# A nanobody against a TusA family sulfurtransferase

The target is a sulfurtransferase TusA family protein: MEKINCLGEICPIPIIHLQKQIHKIQNGEVIMIITDHSCTLSSIKDFCKKHTFSYQSEEVITGVWEIEVYKTL

The starting nanobody, numbered sequentially along its chain, is: EVQLVESGGGLVQAGGSLRLSCAASGFISDDNDTYWYRQAPGKEREWVAAILDDGFTAYADSVKGRFTISRDNSKNTVYLQMNSLKPEDTAVYYCNVVEQIEVYGKDTYWGQGTQVTVSS

Backbone model:
Amino acid sequence: MEKINCLGEICPIPIIHLQKQIHKIQNGEVIMIITDHSCTLSSIKDFCKKHTFSYQSEEVITGVWEIEVYKTL
Amino acid sequence: EVQLVESGGGLVQAGGSLRLSCAASGFISDDNDTYWYRQAPGKEREWVAAILDDGFTAYADSVKGRFTISRDNSKNTVYLQMNSLKPEDTAVYYCNVVEQIEVYGKDTYWGQGTQVTVSS
């Protein structure tokens, strides 16, 4: 699972990193985004809807989310 | 120590063009991402364009088709070509370089900014 450190990055920077990974996700790879900005959750939701991907988020400590993005099957 | 210097800003009439440069001094690894941001008076800083370590580029919707980001690794410099400039593009433009060290570690560098003023 590839992890992308987006701590300190505001929207839409995490989405730029996901856009780069679309082909990997389509091939069945899981990409994790690590963020401390809650607006990233909404952005990832929209990104997944657009590309028919799924996500699962976890607030691992207060204010920090780990968000797994993967191909919907 | 890495220092970033933006240049190429200035005053231009609407419809004109400018090319901004972000030159890095010192050593920067090839695994850097470079971003352009801008901040108009009284507004929050906003993202404008990105060029990632592998050459992937992305743009804010407000500048798509008008701005082009590029990199010259031989000069350690990233450029922002700004065409068809509008008064709404008036802002201080900042470059931001991010080097990924490990999963949770990264080095972040900011320039001091360069002023772009577009007159109507």
């Amino acid at each position: 699972m590839e992890k992308i450190n987006c701590l300190g990055e505001i929207c839409p920077i995490p989405i730029i990193h996901l856009q780069k990974q679309i082909h990997k996700i389509q091939n069945g790879e899981v990409i994790m985004i690590i963020t401390d900005h809650s607006c990233t959750l909404s952005s990832i939701k929209d990104f997944c809807k657009k590309h028919t991907f799924s996500y699962q988020s976890e607030e691992v400590i207060t204010g920090v989310w780990e968000i797994e993005v993967y191909k919907t099957l | 120590e890495v220092q970033l210097v933006e240049s190429g800003g200035g005053l231009v009439q609407a419809g004109g063009s400018l090319r901004l440069s972000c030159a890095a001094s010192g050593f920067i690894s090839d695994d850097n991402d470079t971003y352009w941001y801008r901040q108009a008076p009284g507004k929050e800083r906003e993202w404008v364009a990105a060029i990632l370590d592998d050459g992937f580029t992305a743009y804010a919707d407000s500048v798509k088709g008008r701005f082009t980001i590029s990199r010259d690794n031989s000069k350690n410099t990233v450029y922002l070509q700004m065409n068809s400039l509008k008064p709404e593009d008036t802002a201080v433009y900042y470059c931001n370089v991010v080097e990924q060290i490990e999963v949770y570690g990264k080095d972040t560098y900011w320039g001091q900014g360069t002023q772009v003023t577009v007159s109507s």

All structures and changes in binding here come from computation, not experiment.

The nanobody sits across a helix and a neighbouring sheet edge. On the helix, its Trp47 covers the target's Pro12, Ile13 and Ile16, while Tyr35 of CDR1 rests on Ile13 and hydrogen-bonds to His17. CDR2 gathers Ala50, Leu52, Phe56 and Ala58 around the target's Ile16, with Asp53 and Asp54 forming salt bridges to Lys20.

At the sheet edge, CDR3 residues Val103 and Tyr104 make backbone hydrogen bonds to the target's Asn5, and Lys106 pairs with Glu9 in the adjoining loop. Each mutant is made from, and compared with, the best so far, called the working design.

## Mutant 1: Q100E and E102D

With Q100E and E102D, the prediction is essentially unchanged, and the working design stays. Both CDR3 residues only graze the target's Asn5 beforehand, and neither replacement holds a steady contact. Their original side chains probably contribute little in this pose.

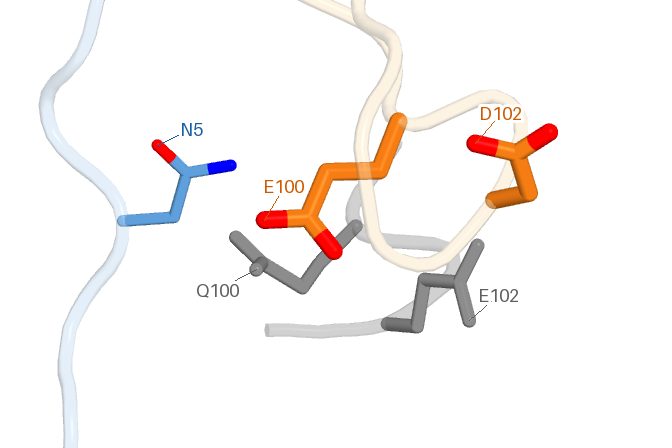
Q100E and E102D beside Asn5, with old side chains gray, new ones orange and target residues blue. The close-ups each come from a single predicted structure, whose polar contacts are dashed; a bond that most other predictions lack is treated as absent in the text.

## Mutant 2: Y35R and E102Q

Y35R with E102Q ranks lower, and the nanobody can no longer be placed reliably. The binder's Glu102 is peripheral, so suspicion falls on Tyr35. Its ring covers the target's Ile13 while it hydrogen-bonds to His17, a combination that flexible, charged arginine may struggle to reproduce.

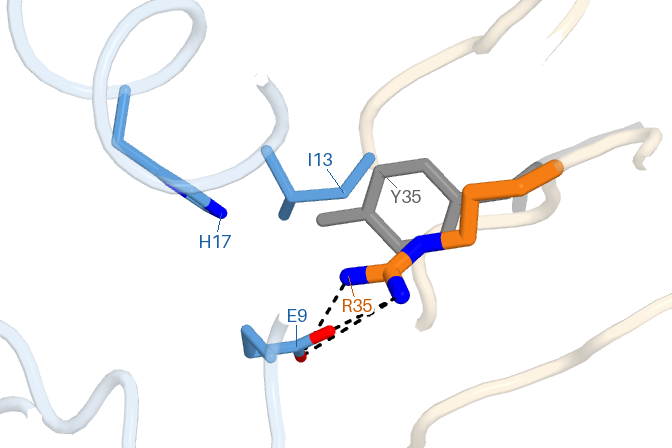
Y35R with the target's Glu9, Ile13 and His17.

## Mutant 3: Y35I, D53Q and F56E

The combination Y35I, D53Q and F56E comes out behind in the prediction, with no dependable pose. Isoleucine cannot hydrogen-bond to the target's His17, glutamine cannot form a salt bridge with Lys20, and glutamate puts charge where a ring covered Ile16. Any of these could be responsible.

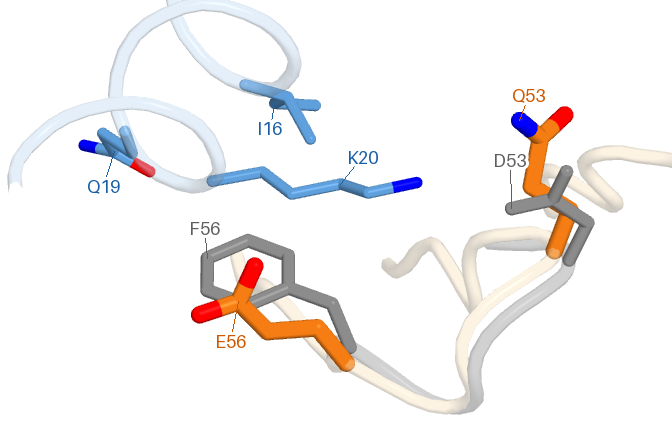
F56E and D53Q laid onto the earlier pose, near the target's Ile16, Gln19 and Lys20.

## Mutant 4: Y35R and L52T

Y35R and L52T together are expected to reduce affinity, and the placement is uncertain. The binder's Leu52 lies against the target's Ile16, His17 and Lys20. Shorter, more polar threonine would probably cover less of that helix face, though the loss of Tyr35 might be enough alone.

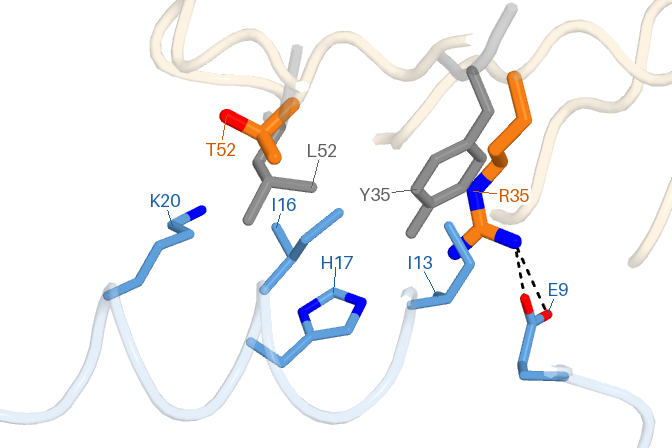
Y35R and L52T with the target's Glu9, Ile13, Ile16, His17 and Lys20.

## Mutant 5: Y35N, L52F and Y104F

A lower ranking follows Y35N, L52F and Y104F, without a convincing complex. Asparagine offers little surface to the target's Ile13, and phenylalanine at binder position 52 may fit the helix poorly. Y104F also removes the hydroxyl that bonds to the target's Glu66. These effects cannot be separated.

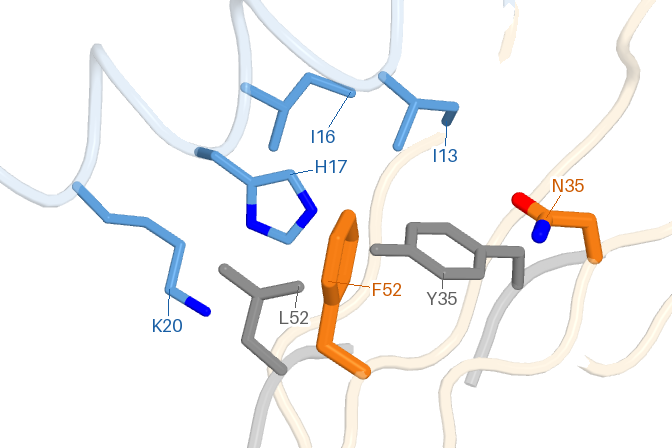
L52F and Y35N facing the target's Ile13, Ile16, His17 and Lys20.

## Mutant 6: L52Y, D54N and V98R

L52Y, D54N and V98R leave the design behind in the prediction, its pose unresolved. Tyrosine adds bulk against the target's helix, and asparagine gives up a salt bridge to Lys20. Arginine replaces a CDR3 valine that just brushes the target's Glu9, but any attraction between those charges fails to rescue the combination.

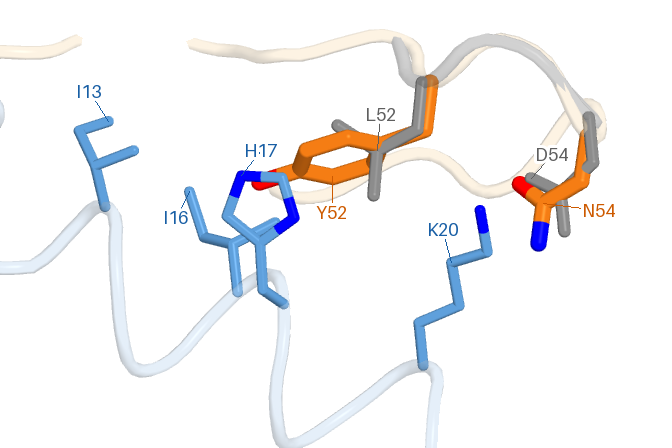
L52Y and D54N laid onto the earlier pose, with the target's Ile13, Ile16, His17 and Lys20.

## Mutant 7: F56H and Y104V

The pair F56H and Y104V ranks lower and yields no trustworthy pose. Histidine is a smaller, more polar cover for the target's Ile16, Gln19 and Lys20. Valine lacks the reach with which Tyr104 contacts the target's Leu7, Ile34 and Glu66, so both ends of the interface may suffer.

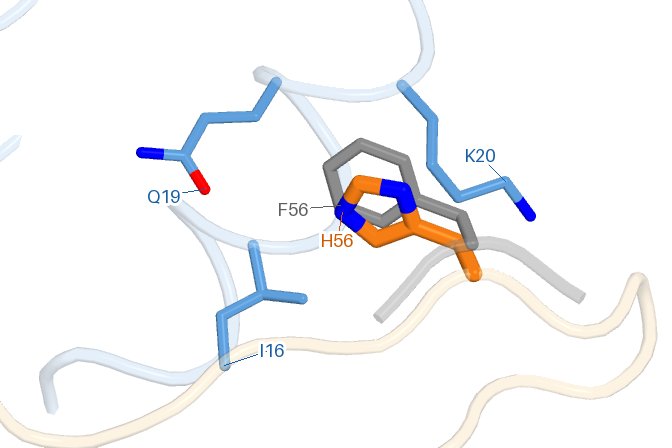
F56H against the target's Ile16, Gln19 and Lys20.

## Mutant 8: D54N, F56V and E102D

Predicted affinity falls with D54N, F56V and E102D, and the docking is uncertain. E102D was tolerated in mutant 1, which points toward CDR2. There, asparagine drops a charge facing the target's Lys20, and valine is probably too short to span Ile16, Gln19 and Lys20.

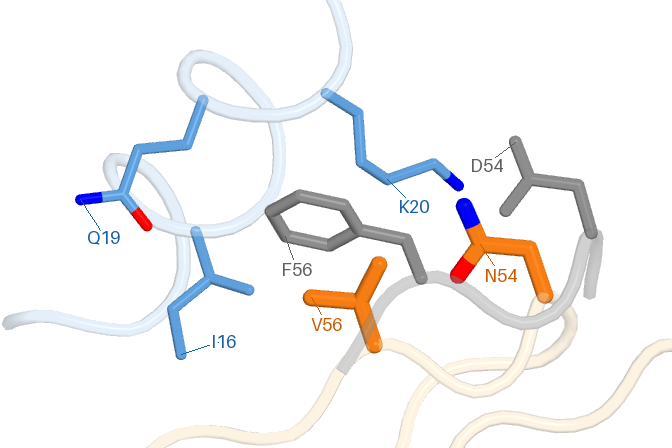
F56V and D54N near the target's Ile16, Gln19 and Lys20.

## Mutant 9: D33R and I101L

D33R with I101L comes out far ahead in the prediction and becomes the working design. In CDR1, Asp33 only skims the target's His17. Arg33 lies against His17 and Glu9, forms a salt bridge with Glu9 and hydrogen-bonds to the Asn5 backbone. Leu101 scarcely reaches Asn5, making arginine the likelier contributor.

The pose shifts: the binder's Tyr35 moves its hydrogen bond from His17 to Glu9, Val98 meets the target's Gly8, and Leu52 and Asp53 let go of Lys20.

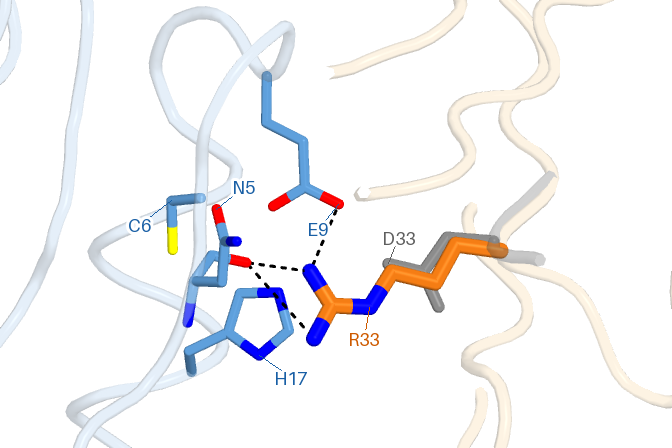
D33R with the target's Asn5, Cys6, Glu9 and His17, the old binder laid onto the new pose.

## Mutant 10: R33D and Q100Y

R33D with Q100Y ranks far lower, so the working design keeps Arg33. The reversion removes the salt bridge to the target's Glu9. Tyr100 rests on Asn5 but lacks the hydrogen bond that Gln100 makes to the Leu7 backbone in the working design. The pose shifts and the binder's Tyr35 returns to His17, apparently without making up for these losses.

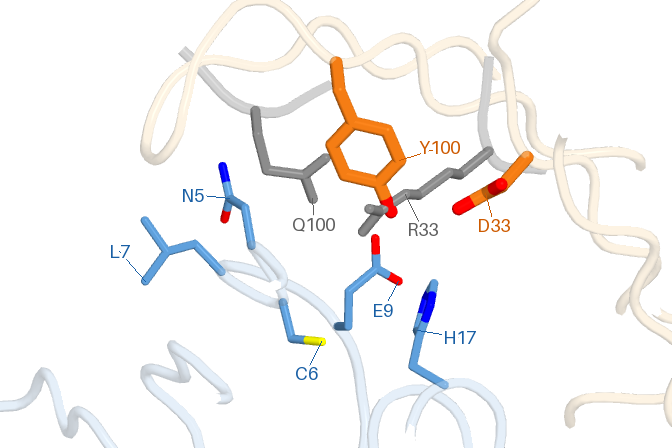
R33D and Q100Y with the target's Asn5, Cys6, Leu7, Glu9 and His17.

## Mutant 11: R33D, D54G and Q100Y

R33D, D54G and Q100Y together are expected to enhance affinity, and this becomes the working design. Only D54G distinguishes it from mutant 10, so glycine makes the difference in this background, despite giving up a salt bridge to the target's Lys20.

The pose shifts, with Tyr100 on the target's Asn5, Tyr35 back on His17, and Ala50 and Leu52 gaining contact with Ile16. Glycine has no steady contact itself, but its backbone freedom may let CDR2 settle against the helix.

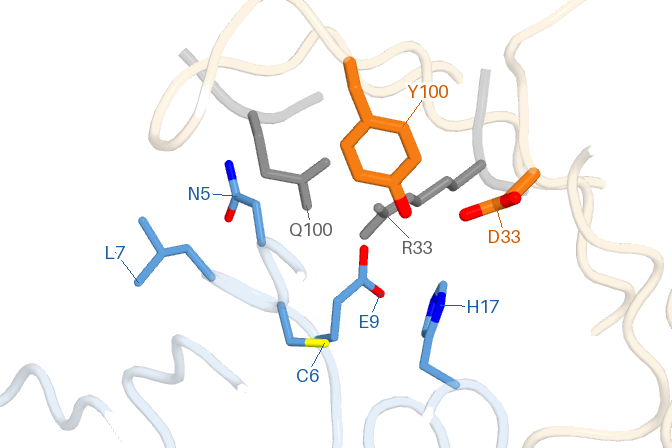
R33D and Q100Y near the target's Asn5, Cys6, Leu7, Glu9 and His17.

## Mutant 12: G105R and D107N

Adding G105R and D107N ranks higher and gives the new working design. The contacts do not explain why. Like the glycine it replaces, Arg105 merely grazes the target's Asn5, while position 107 holds no steady contact either way. The binder's Tyr104 even loses its backbone hydrogen bond to Asn5. CDR3 becomes more positive, which might suit the nearby target glutamates.

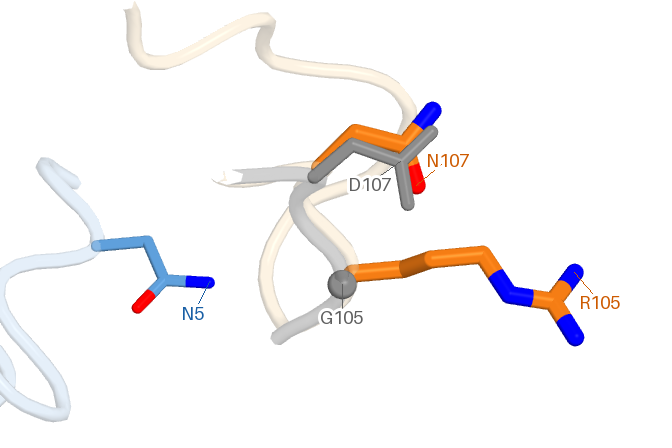
G105R and D107N near the target's Asn5.

## Mutant 13: F56Y, Y100Q and R105G

With F56Y, Y100Q and R105G, the design comes out behind in the prediction. Tyr56 keeps the ring's contacts with the target's Ile16, Gln19 and Lys20. Gln100 trades packing on Asn5 for a hydrogen bond to its backbone, and Tyr104 regains its own bond to Asn5. The added bonds evidently do not offset the costs, whose source is unclear.

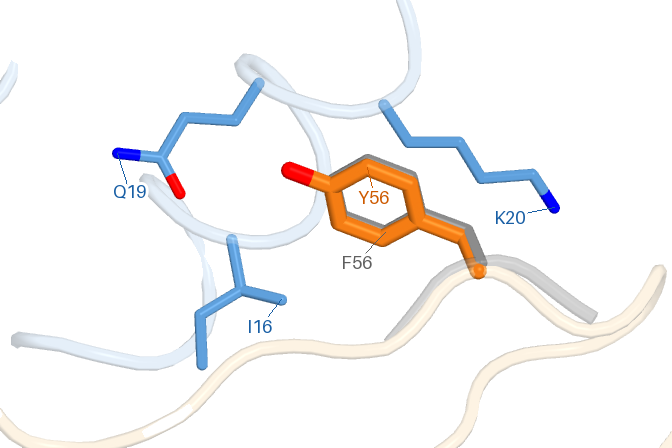
F56Y against the target's Ile16, Gln19 and Lys20.

## Mutant 14: F56L, V98D and Y100F

F56L, V98D and Y100F are expected to reduce affinity sharply, and no reliable pose emerges. Leucine lacks the flat face that Phe56 lays on the target's helix, and Phe100 drops a hydroxyl beside Asn5. Asp98 brings negative charge near the target's Glu9, a plausible source of repulsion.

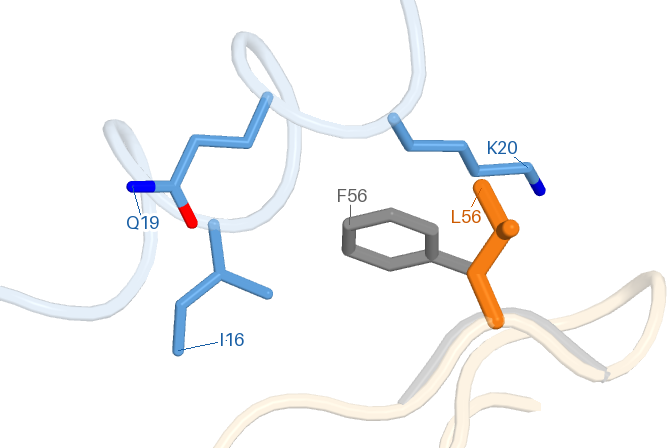
F56L laid onto the earlier pose, with the target's Ile16, Gln19 and Lys20.

## Mutant 15: Y35K and Y104F

Y35K and Y104F put the design far behind in the prediction, with its placement in doubt. Lysine removes the ring over the target's Ile13. Phenylalanine could still cover Ile34, but its side chain cannot hydrogen-bond to Glu66. Both tyrosines combine packing with polar contact, and either loss may matter.

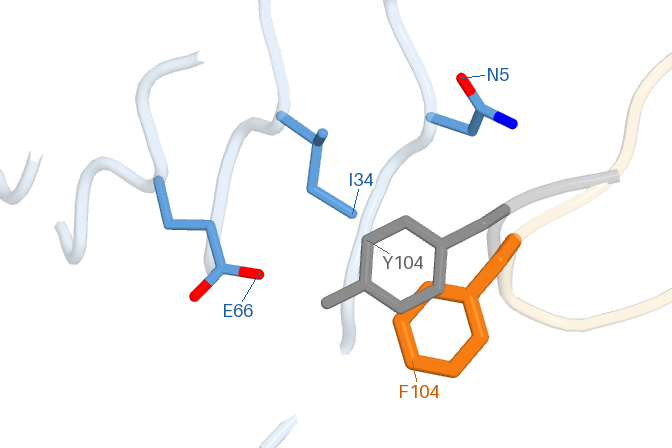
Y104F laid onto the earlier pose, near the target's Asn5, Ile34 and Glu66.

## Mutant 16: F56Y, V103T and Y104R

The set F56Y, V103T and Y104R ranks much lower. Tyr56 preserves the helix contacts, while Arg104 lies on the target's Ile34, forms a salt bridge with Glu66 and makes a backbone hydrogen bond to Asn5. Thr103, however, loses valine's packing on Lys3 and backbone bond to Asn5. That loosened sheet edge may outweigh the new charge pair.

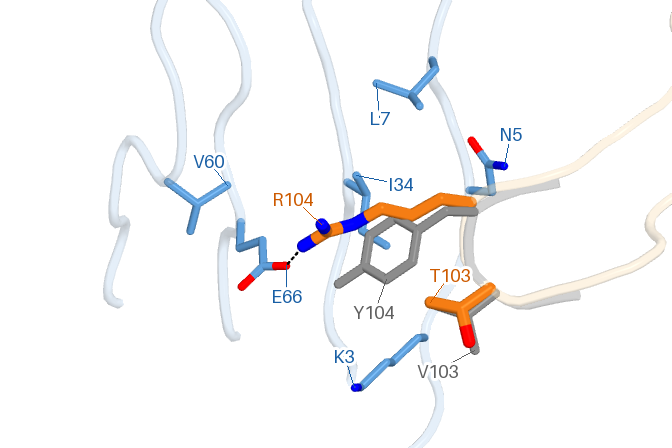
Y104R and V103T with the target's Lys3, Asn5, Leu7, Ile34, Val60 and Glu66.

## Mutant 17: Y35I and L52S

For Y35I with L52S, predicted affinity drops steeply and the pose is unresolved. Isoleucine forfeits the hydrogen bond to the target's His17, and serine removes most of the nonpolar surface facing Ile16, His17 and Lys20. Together they probably undermine the hold on the helix.

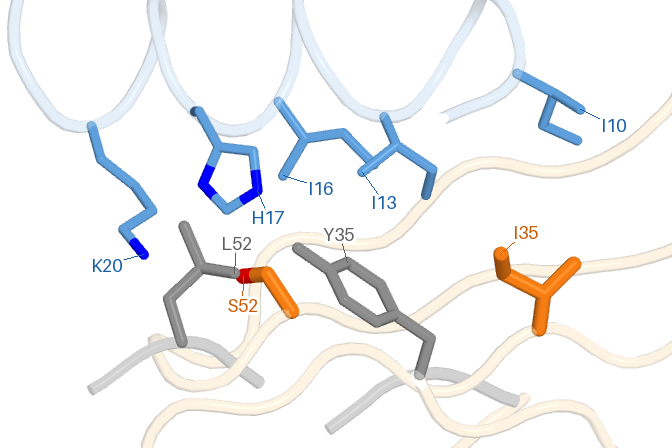
L52S and Y35I with the target's Ile10, Ile13, Ile16, His17 and Lys20.

## The final design

The best design is mutant 12: EVQLVESGGGLVQAGGSLRLSCAASGFISDDNDTYWYRQAPGKEREWVAAILDGGFTAYADSVKGRFTISRDNSKNTVYLQMNSLKPEDTAVYYCNVVEYLEVYRKNTYWGQGTQVTVSS

It carries D54G, Q100Y, I101L, G105R and D107N, ranks far above the start and has a confidently predicted interface.

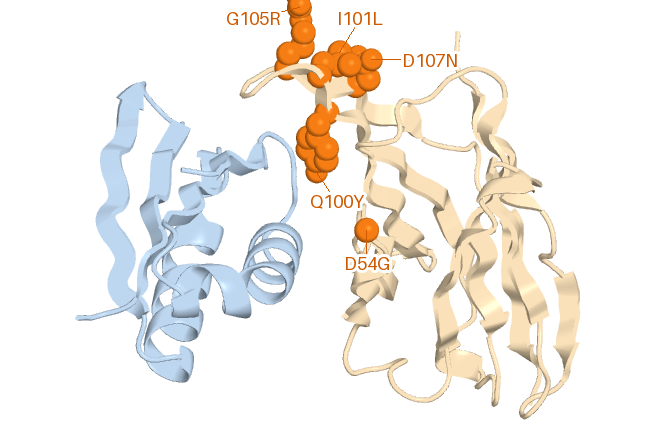
The final complex, with the target pale blue, the binder pale orange and side chains that differ from the start as orange spheres.

## What this target wants

The predictions favor nonpolar cover for the target's helix, especially Ile13 and Ile16, supplied by the binder's Trp47, Ala50, Leu52, Phe56 and Ala58. Tyr35 adds a ring with a hydrogen bond to His17, and framework Tyr37 covers the target's Ile10. Glycine is preferred to aspartate at binder position 54 in the one direct comparison, even at the cost of a salt bridge.

At the sheet edge, they favor the binder's Val103 against Lys3 and Asn5, Tyr100 on Asn5, and Tyr104 spanning Ile34 and Glu66. The target's Glu9 suits a positive partner, Lys106 in the final design or Arg33 in the shifted pose.

The predictions argue against replacing the binder's Tyr35, Leu52, Phe56 or Tyr104, and against acidic side chains close to Glu9. Those changes always come with others, so their individual costs remain uncertain. Overall, the models favor preserving close packing over simply adding polar bonds.